Researcher: The target is a DNA-entry nuclease from Pseudomonadota, possibly a single domain of it: MLSNPAPEPPPVEIEISRSRFPESATHIEEAQQAGKPSVLTIDRANAPANRRAALRGTPTQPGLDRDEYPGAMFNEGGKGASVKAINPSDNRGSGACMSSQCGGLPDGSKVHVKVTD

The starting binder is a nanobody: QVQLVESGGGLVQAGDSLRLSCAASGRTFKVIYLGWFRQAPGKERERVASIMADGSKTDYADSVKGRFTISRDNAKRTLYLQMNTLKPEDTAVYYCAAFGEDGSEYWGQGTQVTVSS

Computed backbone of the complex, before any changes:
């Protein structure tokens, strides 16, 4: 892995489709409108700690997943993240979609998360 | 516990075609997205193409749209990348990756593609 001393590159665009992942997309929009950041920093190394901190005090509900925004794979996730119970297939599909779009980017990379469609 | 093995790389001339394969073995569960990534010398790894495991959505980097096609054969547990009209700038190590429901990522060891002018 090589680091560049040049000016910080623009964030990589990450798109989440409203038509494919309606509950996840709605949660992203709600969280961003409530002030959660749309530009995030990849931090896979801290994801388990971020998930624990984000979900502390929010019990599971039968048949639902606790969706996080920002997600645990981002530095801006964790304590204070927006948490919403949503459909498990929607949550897991959108999460894998987002992680695949971040695939190959090193930790520390900036991404811009937006809803499309 | 998923192993991914790429094959089909090699040295070709500009304008040639090449087909990469990625065979999956081991315990396979709840893979949501699959993708091809590449890393050229001195550059960061970038996403080339991705496909949802159910085949419903494909995405391509702008630099390969219209030239590369990702596809999947579920019966053979094999992911493909058809690369047409190859250019010297396509020279890279190509990696297969799988992204699971639980946020897991599985990566192959890579296959070299070298395109000479």
């Amino acid at each position: 892995m090589l680091s560049n001393p040049a000016p910080e590159p623009p964030p990589v665009e990450i798109e989440i489709s409203r038509s494919r992942f309606p509950e996840s997309a709605t949660h992203i929009e709600e969280a961003q409108q409530a002030g959660k950041p749309s530009v995030l920093t990849i931090d896979r190394a801290n994801a388990p700690a971020n998930r624990r901190a984000a979900l502390r005090g929010t019990p599971t509900q039968p048949g639902l997943d606790r969706d996080e925004y920002p997600g645990a794979m981002f530095n801006e996730g964790g304590k204070g993240a927006s948490v919403k119970a949503i459909n498990p297939s929607d949550n897991r599909g959108s999460g894998a979609c987002m992680s695949s779009q971040c695939g190959g980017l090193p930790d520390g990379s900036k991404v811009h998360v937006k809803v499309t469609d | 516990q998923v192993q991914l093995v790429e094959s089909g790389g090699g040295l070709v001339q500009a304008g040639d075609s090449l087909r990469l394969s990625c065979a999956a073995s081991g315990r396979t569960f709840k893979v949501i997205y699959l993708g091809w990534f590449r890393q050229a010398p001195g550059k960061e790894r970038e996403r080339v193409a991705s496909i949802m495991a159910d085949g419903s959505k494909t995405d391509y980097a702008d630099s390969v749209k219209g030239r590369f096609t990702i596809s999947r054969d579920n019966a053979k547990r094999t992911l493909y990348l058809q690369m047409n009209t190859l250019k010297p700038e396509d020279t890279a190590v190509y990696y297969c990756a799988a992204f699971g429901e639980d946020g897991s990522e599985y990566w192959g060891q890579g296959t070299q593609v070298t395109v000479s002018s």

Where does it sit?

Modeller: Every structure and outcome here is a computational prediction, not a measurement. The nanobody covers a target helix carrying R92, A96, C97, S99 and S100, plus the following loop at G103 and G104. It also reaches target R20, F21 and R44. Numbering is sequential along each chain and follows no antibody scheme. The best design at any point is the template.

Researcher: Binder M52, in CDR2, rests against target R20 and F21. Is the M52S variant predicted to be a poorer binder than the starting design?

Modeller: Yes, a much poorer one, so the template stays. No reliable pose emerges. Serine is probably too short and polar to replace methionine's packing.

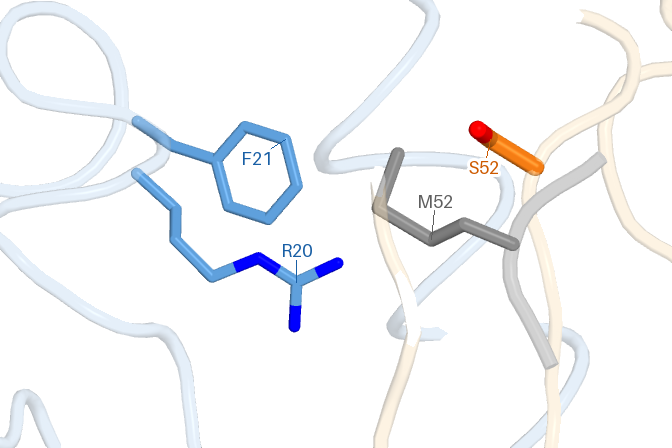
M52S beside target R20 and F21, with the old side chain gray, the new one orange and target residues blue. Each close-up shows one of several predicted models, with close polar atoms joined by dashes; a bond that most other predictions lack is treated as absent in the text.

Researcher: Binder S56, also in CDR2, hydrogen-bonds to target R20. Is S56Q expected to bind worse?

Modeller: No, about equally, and the template keeps serine. Glutamine only grazes R20, which suggests that the hydrogen bond contributes little.

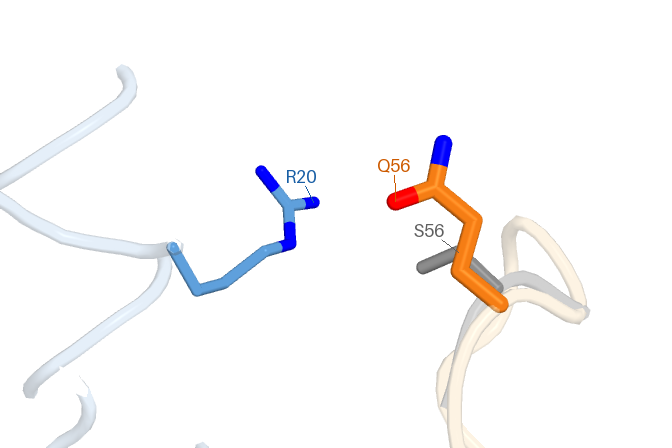
S56Q beside target R20.

Researcher: Binder F29 in CDR1 and binder G103 in CDR3 make no consistent contact with the target. How would F29D and G103D together change the interaction?

Modeller: They are predicted to strengthen it greatly, and both enter the template. D29 still has no lasting contact, while D103 lies against target M73. That contact may help, as may extra negative charge near an arginine-rich site, but neither substitution can be credited separately.

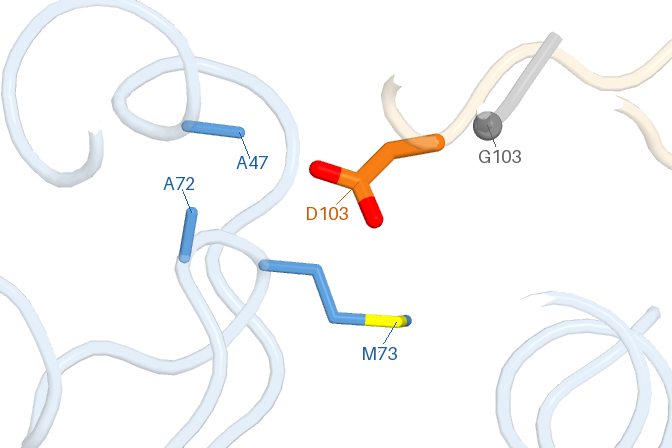
G103D with target A47, A72 and M73.

Researcher: Binder Y33, in CDR1, hydrogen-bonds to target R20 and covers A96, C97 and S100, while binder M52 touches target F21. In what direction, if any, would Y33V with M52S move binding?

Modeller: Sharply downward in the prediction, so the pair is dropped. The variant cannot be placed with confidence. M52S was damaging alone and could account for this, leaving valine's effect unclear.

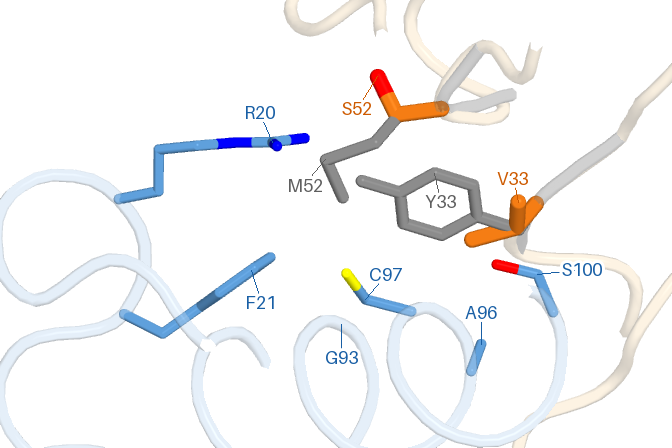
Y33V and M52S laid onto the template's pose, with target R20, F21, A96, C97 and S100.

Researcher: Binder I32 in CDR1 contacts target R92 and A96, and binder K57 in CDR2 contacts target R20. Would you categorise I32V with K57R as affinity-enhancing, affinity-reducing or affinity-neutral?

Modeller: Strongly affinity-reducing, as modelled, and neither is kept. V32 retains both contacts, R57 lies against R20 with their positive charges close, and binder F99 loses touch with target G103. Repulsion or the smaller side chain at 32 could be responsible, and this variant cannot separate them.

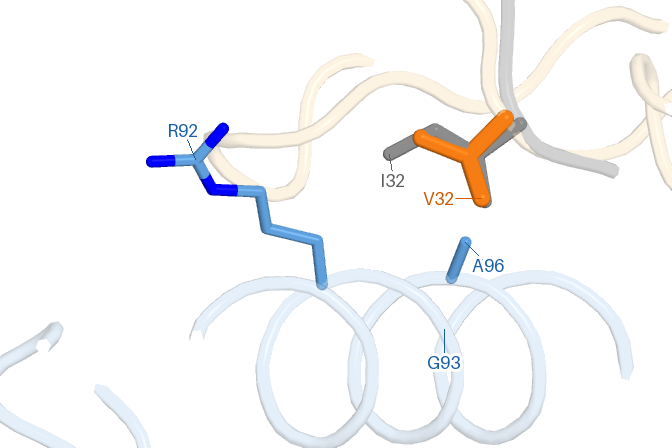
I32V with target R92, G93 and A96.

Researcher: Binder F99, in CDR3, sits on target S99, S100 and G103. Is F99Q predicted to be a poorer binder than the template?

Modeller: Yes, far poorer, so phenylalanine stays. There is no dependable pose to inspect. A flexible, polar amide probably cannot replace a flat ring lying across the end of the helix.

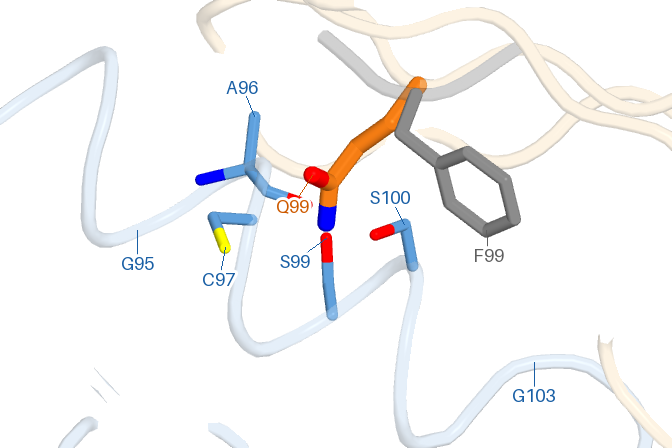
F99Q laid onto the template's pose, with target S99, S100 and G103.

Researcher: Binder E105, in CDR3, lies against target R44 and forms a salt bridge with it. Is E105Y going to bind worse?

Modeller: Yes, much worse by prediction, and it is set aside. Its placement is uncertain. Tyrosine removes the negative charge that complements R44 and adds bulk, either of which could hurt.

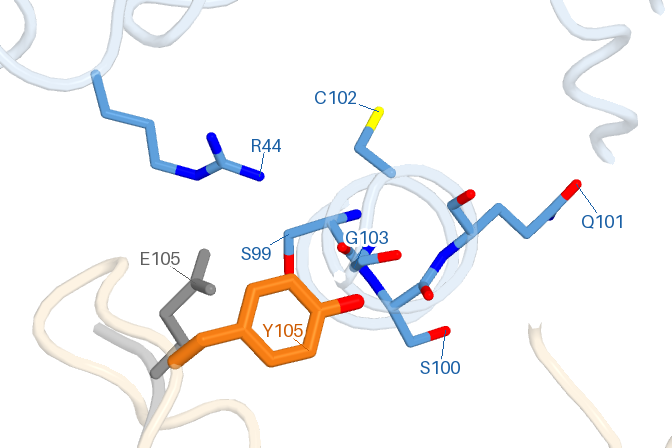
E105Y laid onto the template's pose, with target R44, S99 and S100.

Researcher: Binder Y33 has its hydrogen bond to target R20 and its packing against A96, C97 and S100. How would Y33L change the interaction?

Modeller: It is predicted to strengthen it, and L33 joins the template. Leucine keeps the helix contacts, although the hydrogen bond goes, as does binder F99's contact with target G103. This patch seems to suit a smaller aliphatic side chain, with no need for the hydroxyl.

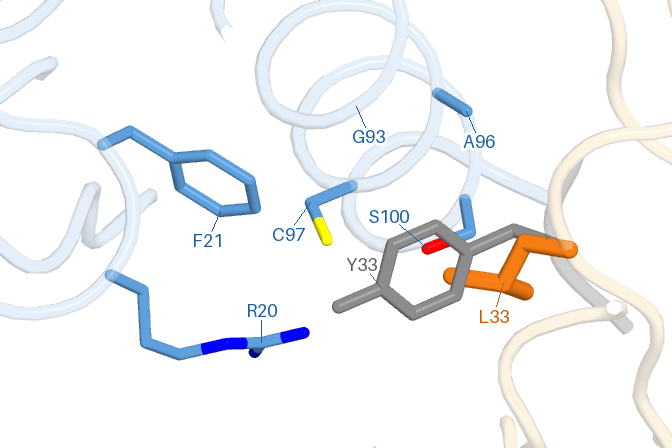
Y33L with target R20, A96, C97 and S100.

Researcher: Binder F99 now rests on target S99 and S100. Which way, if any, would F99L move binding?

Modeller: Steeply downward, as computed, so the template is unchanged. No convincing pose appears. Leucine is hydrophobic too, so the ring's shape or area probably matters.

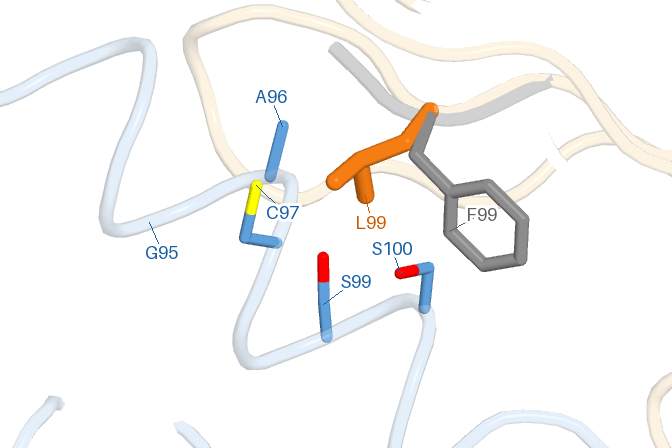
F99L laid onto the template's pose, with target A96, S99 and S100.

Researcher: In this template, binder M52 only brushes target R20, G93 and C97. How would you categorise M52S here?

Modeller: As strongly reducing predicted affinity, so methionine remains. Again the variant has no trustworthy pose. Such light contacts do not explain so large a loss, though methionine might help support the binder's own surface.

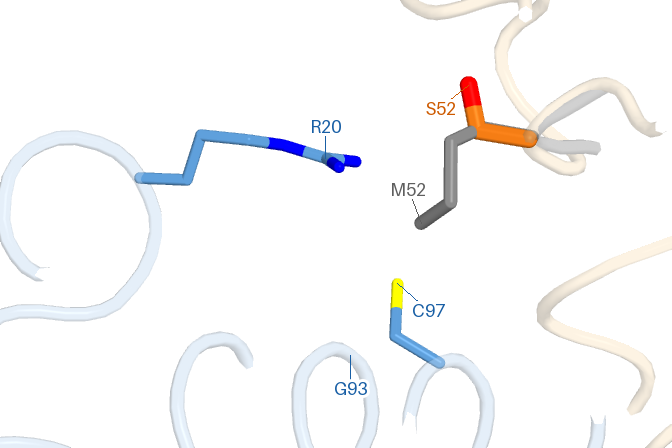
M52S laid onto the template's pose, with target R20, G93 and C97.

Researcher: Binder L33 touches target A96, C97 and S100. Is L33V a poorer binder than the template?

Modeller: No, it is predicted to be a better one, and it becomes the template. Valine keeps those contacts, while binder M52 settles against target C97 and binder F99 regains target G103. A compact side chain may let its neighbours approach the helix. The earlier Y33V and M52S variant differs from this one only at 52, which points to serine as the source of that loss.

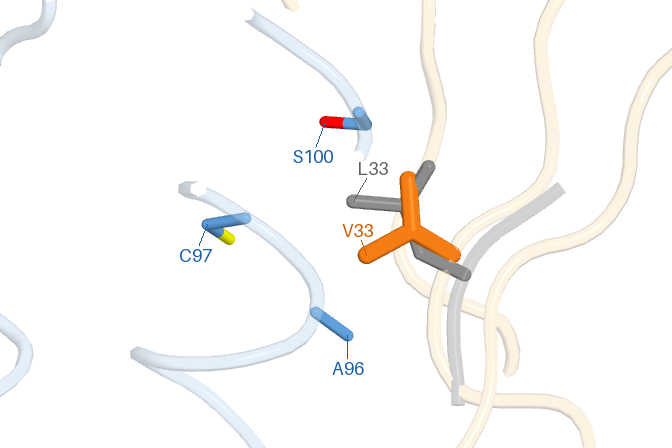
L33V with target A96, C97 and S100.

Researcher: Binder E105 still has its packing and salt bridge with target R44. Is E105W expected to bind worse?

Modeller: Yes, far worse, and glutamate is retained. The complex cannot be modelled confidently. As with tyrosine, a bulky neutral ring seems a poor replacement for the carboxylate facing R44.

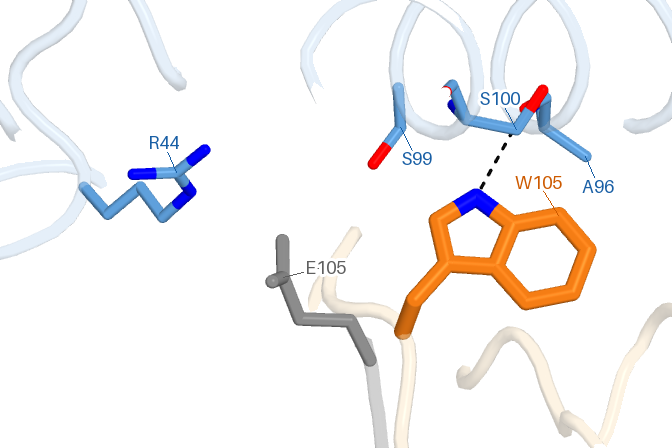
E105W with target R44, A96, S99 and S100.

Researcher: Binder V33 sits against target A96, C97 and S100. How would V33M change the interaction?

Modeller: It would weaken it, according to the prediction, so valine stays. Methionine touches A96 and C97 but not S100. Binder M52 also loses target C97, and binder F99 loses target G103. The longer chain plausibly undoes the close fit that valine allows.

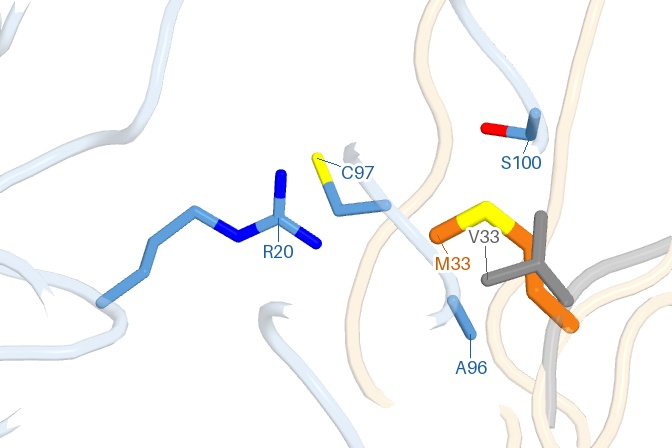
V33M with target R20, A96, C97 and S100.

Researcher: Binder D102, in CDR3, leans on target R51 and forms a salt bridge with it. In what direction, if any, would D102N move binding?

Modeller: Predicted binding stays about where it is, and the template keeps aspartate. Asparagine still lies against R51, with a backbone hydrogen bond in place of the salt bridge. Binder D59 also loses its salt bridge to target R20. Apparently neither charge pair is essential.

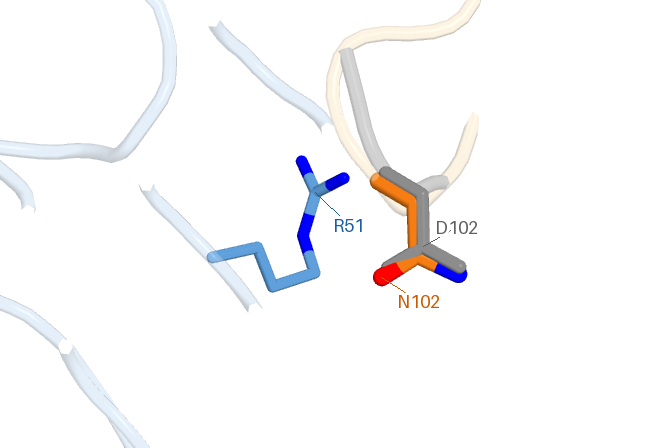
D102N beside target R51.

Researcher: Starting from that same pairing of binder D102 with target R51, is D102E affinity-enhancing, affinity-reducing or affinity-neutral?

Modeller: Roughly affinity-neutral in the prediction, and it is not carried forward. Glutamate touches R51 without forming the salt bridge, again suggesting that this bridge is dispensable.

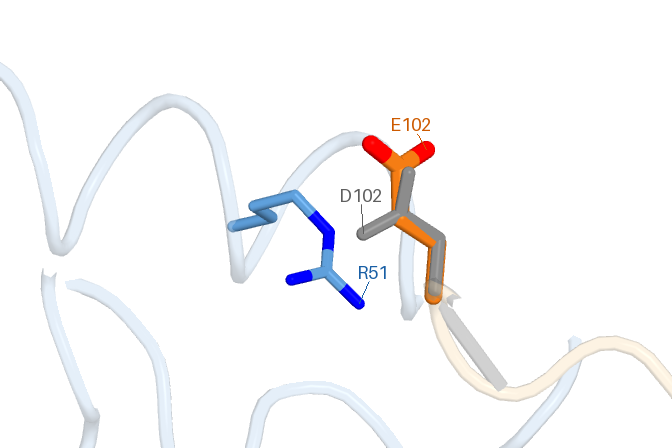
D102E beside target R51.

Researcher: Binder F99 contacts target S99, S100 and G103. Is F99W predicted to be a poorer binder than the template?

Modeller: Yes, poorer, so it is not adopted. Tryptophan keeps target S99 and S100 but trades G103 for A96. Elsewhere, binder D59 loses its salt bridge to target R20, and binder D102 and D103 lose their packing against target R51 and M73, respectively. The larger ring may preserve local packing while shifting the rest of the interface.

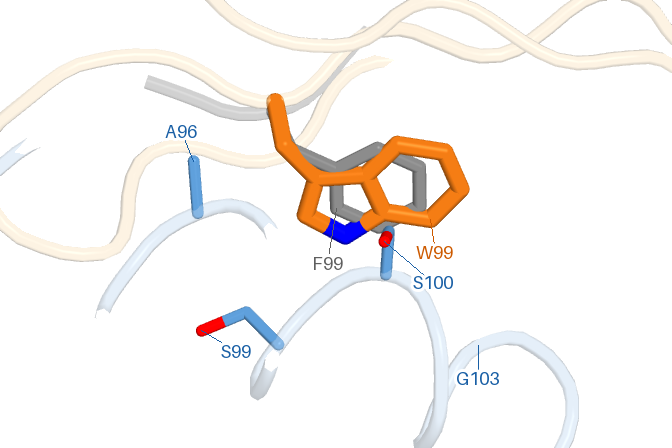
F99W with target A96, S99, S100 and G103.

Researcher: With valine at binder position 33, and F99 on target S99, S100 and G103, is F99L going to bind worse?

Modeller: Yes, it is computed to be far worse here too, and phenylalanine stays. No reliable pose is found. The preference for an aromatic ring appears to hold with either leucine or valine at 33.

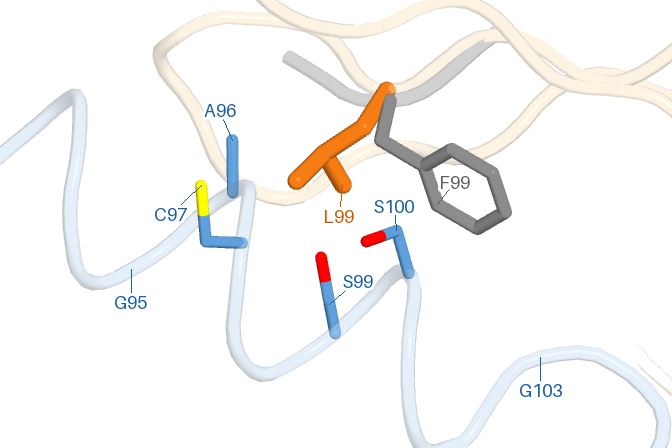
F99L laid onto the template's pose, with target S99, S100 and G103.

Researcher: Which design is best overall?

Modeller: The one carrying F29D, Y33V and G103D relative to the start: QVQLVESGGGLVQAGDSLRLSCAASGRTDKVIVLGWFRQAPGKERERVASIMADGSKTDYADSVKGRFTISRDNAKRTLYLQMNTLKPEDTAVYYCAAFGEDDSEYWGQGTQVTVSS

It is predicted to bind far better than the starting design, and its interface is modelled with confidence.

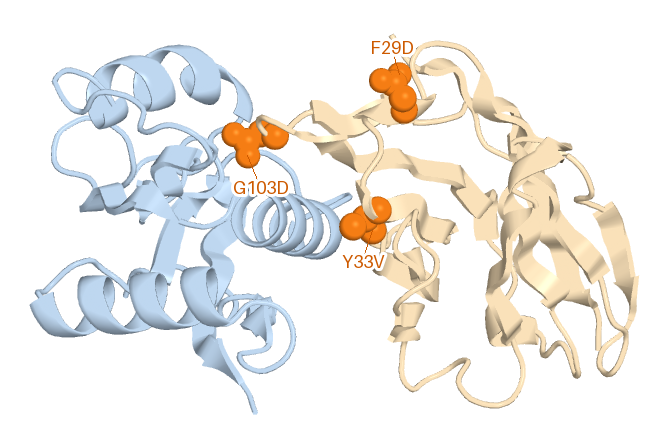
The whole final complex, with the target pale blue, the binder pale orange and side chains that differ from the start as orange spheres.

Researcher: What does this target want from a binder?

Modeller: The predictions favor a closely fitted hydrophobic centre over the target helix around A96, C97 and S100. On the binder, that means a compact aliphatic residue at 33, with valine the best of those tried, along with methionine at 52 and phenylalanine at 99. Binder I32 also touches this helix, and framework F37, R45 and W107 cover the target's G103 and G104 loop, though their individual contributions are untested.

Around that centre, the predictions favor acidic side chains facing the target's arginines. The clearest case is binder E105 with target R44. In the final model, binder E101 also pairs with target R92, binder D59 with target R20, and binder D102 and D103 with target R51. The gain from D103 is seen only together with D29. Some polar contacts look adjustable, since binder position 102 tolerates asparagine or glutamate and 56 tolerates glutamine.

The predictions argue against serine at 52, glutamine, leucine or tryptophan at 99, longer side chains in place of valine at 33, bulky aromatics at 105, and the combination of I32V with K57R.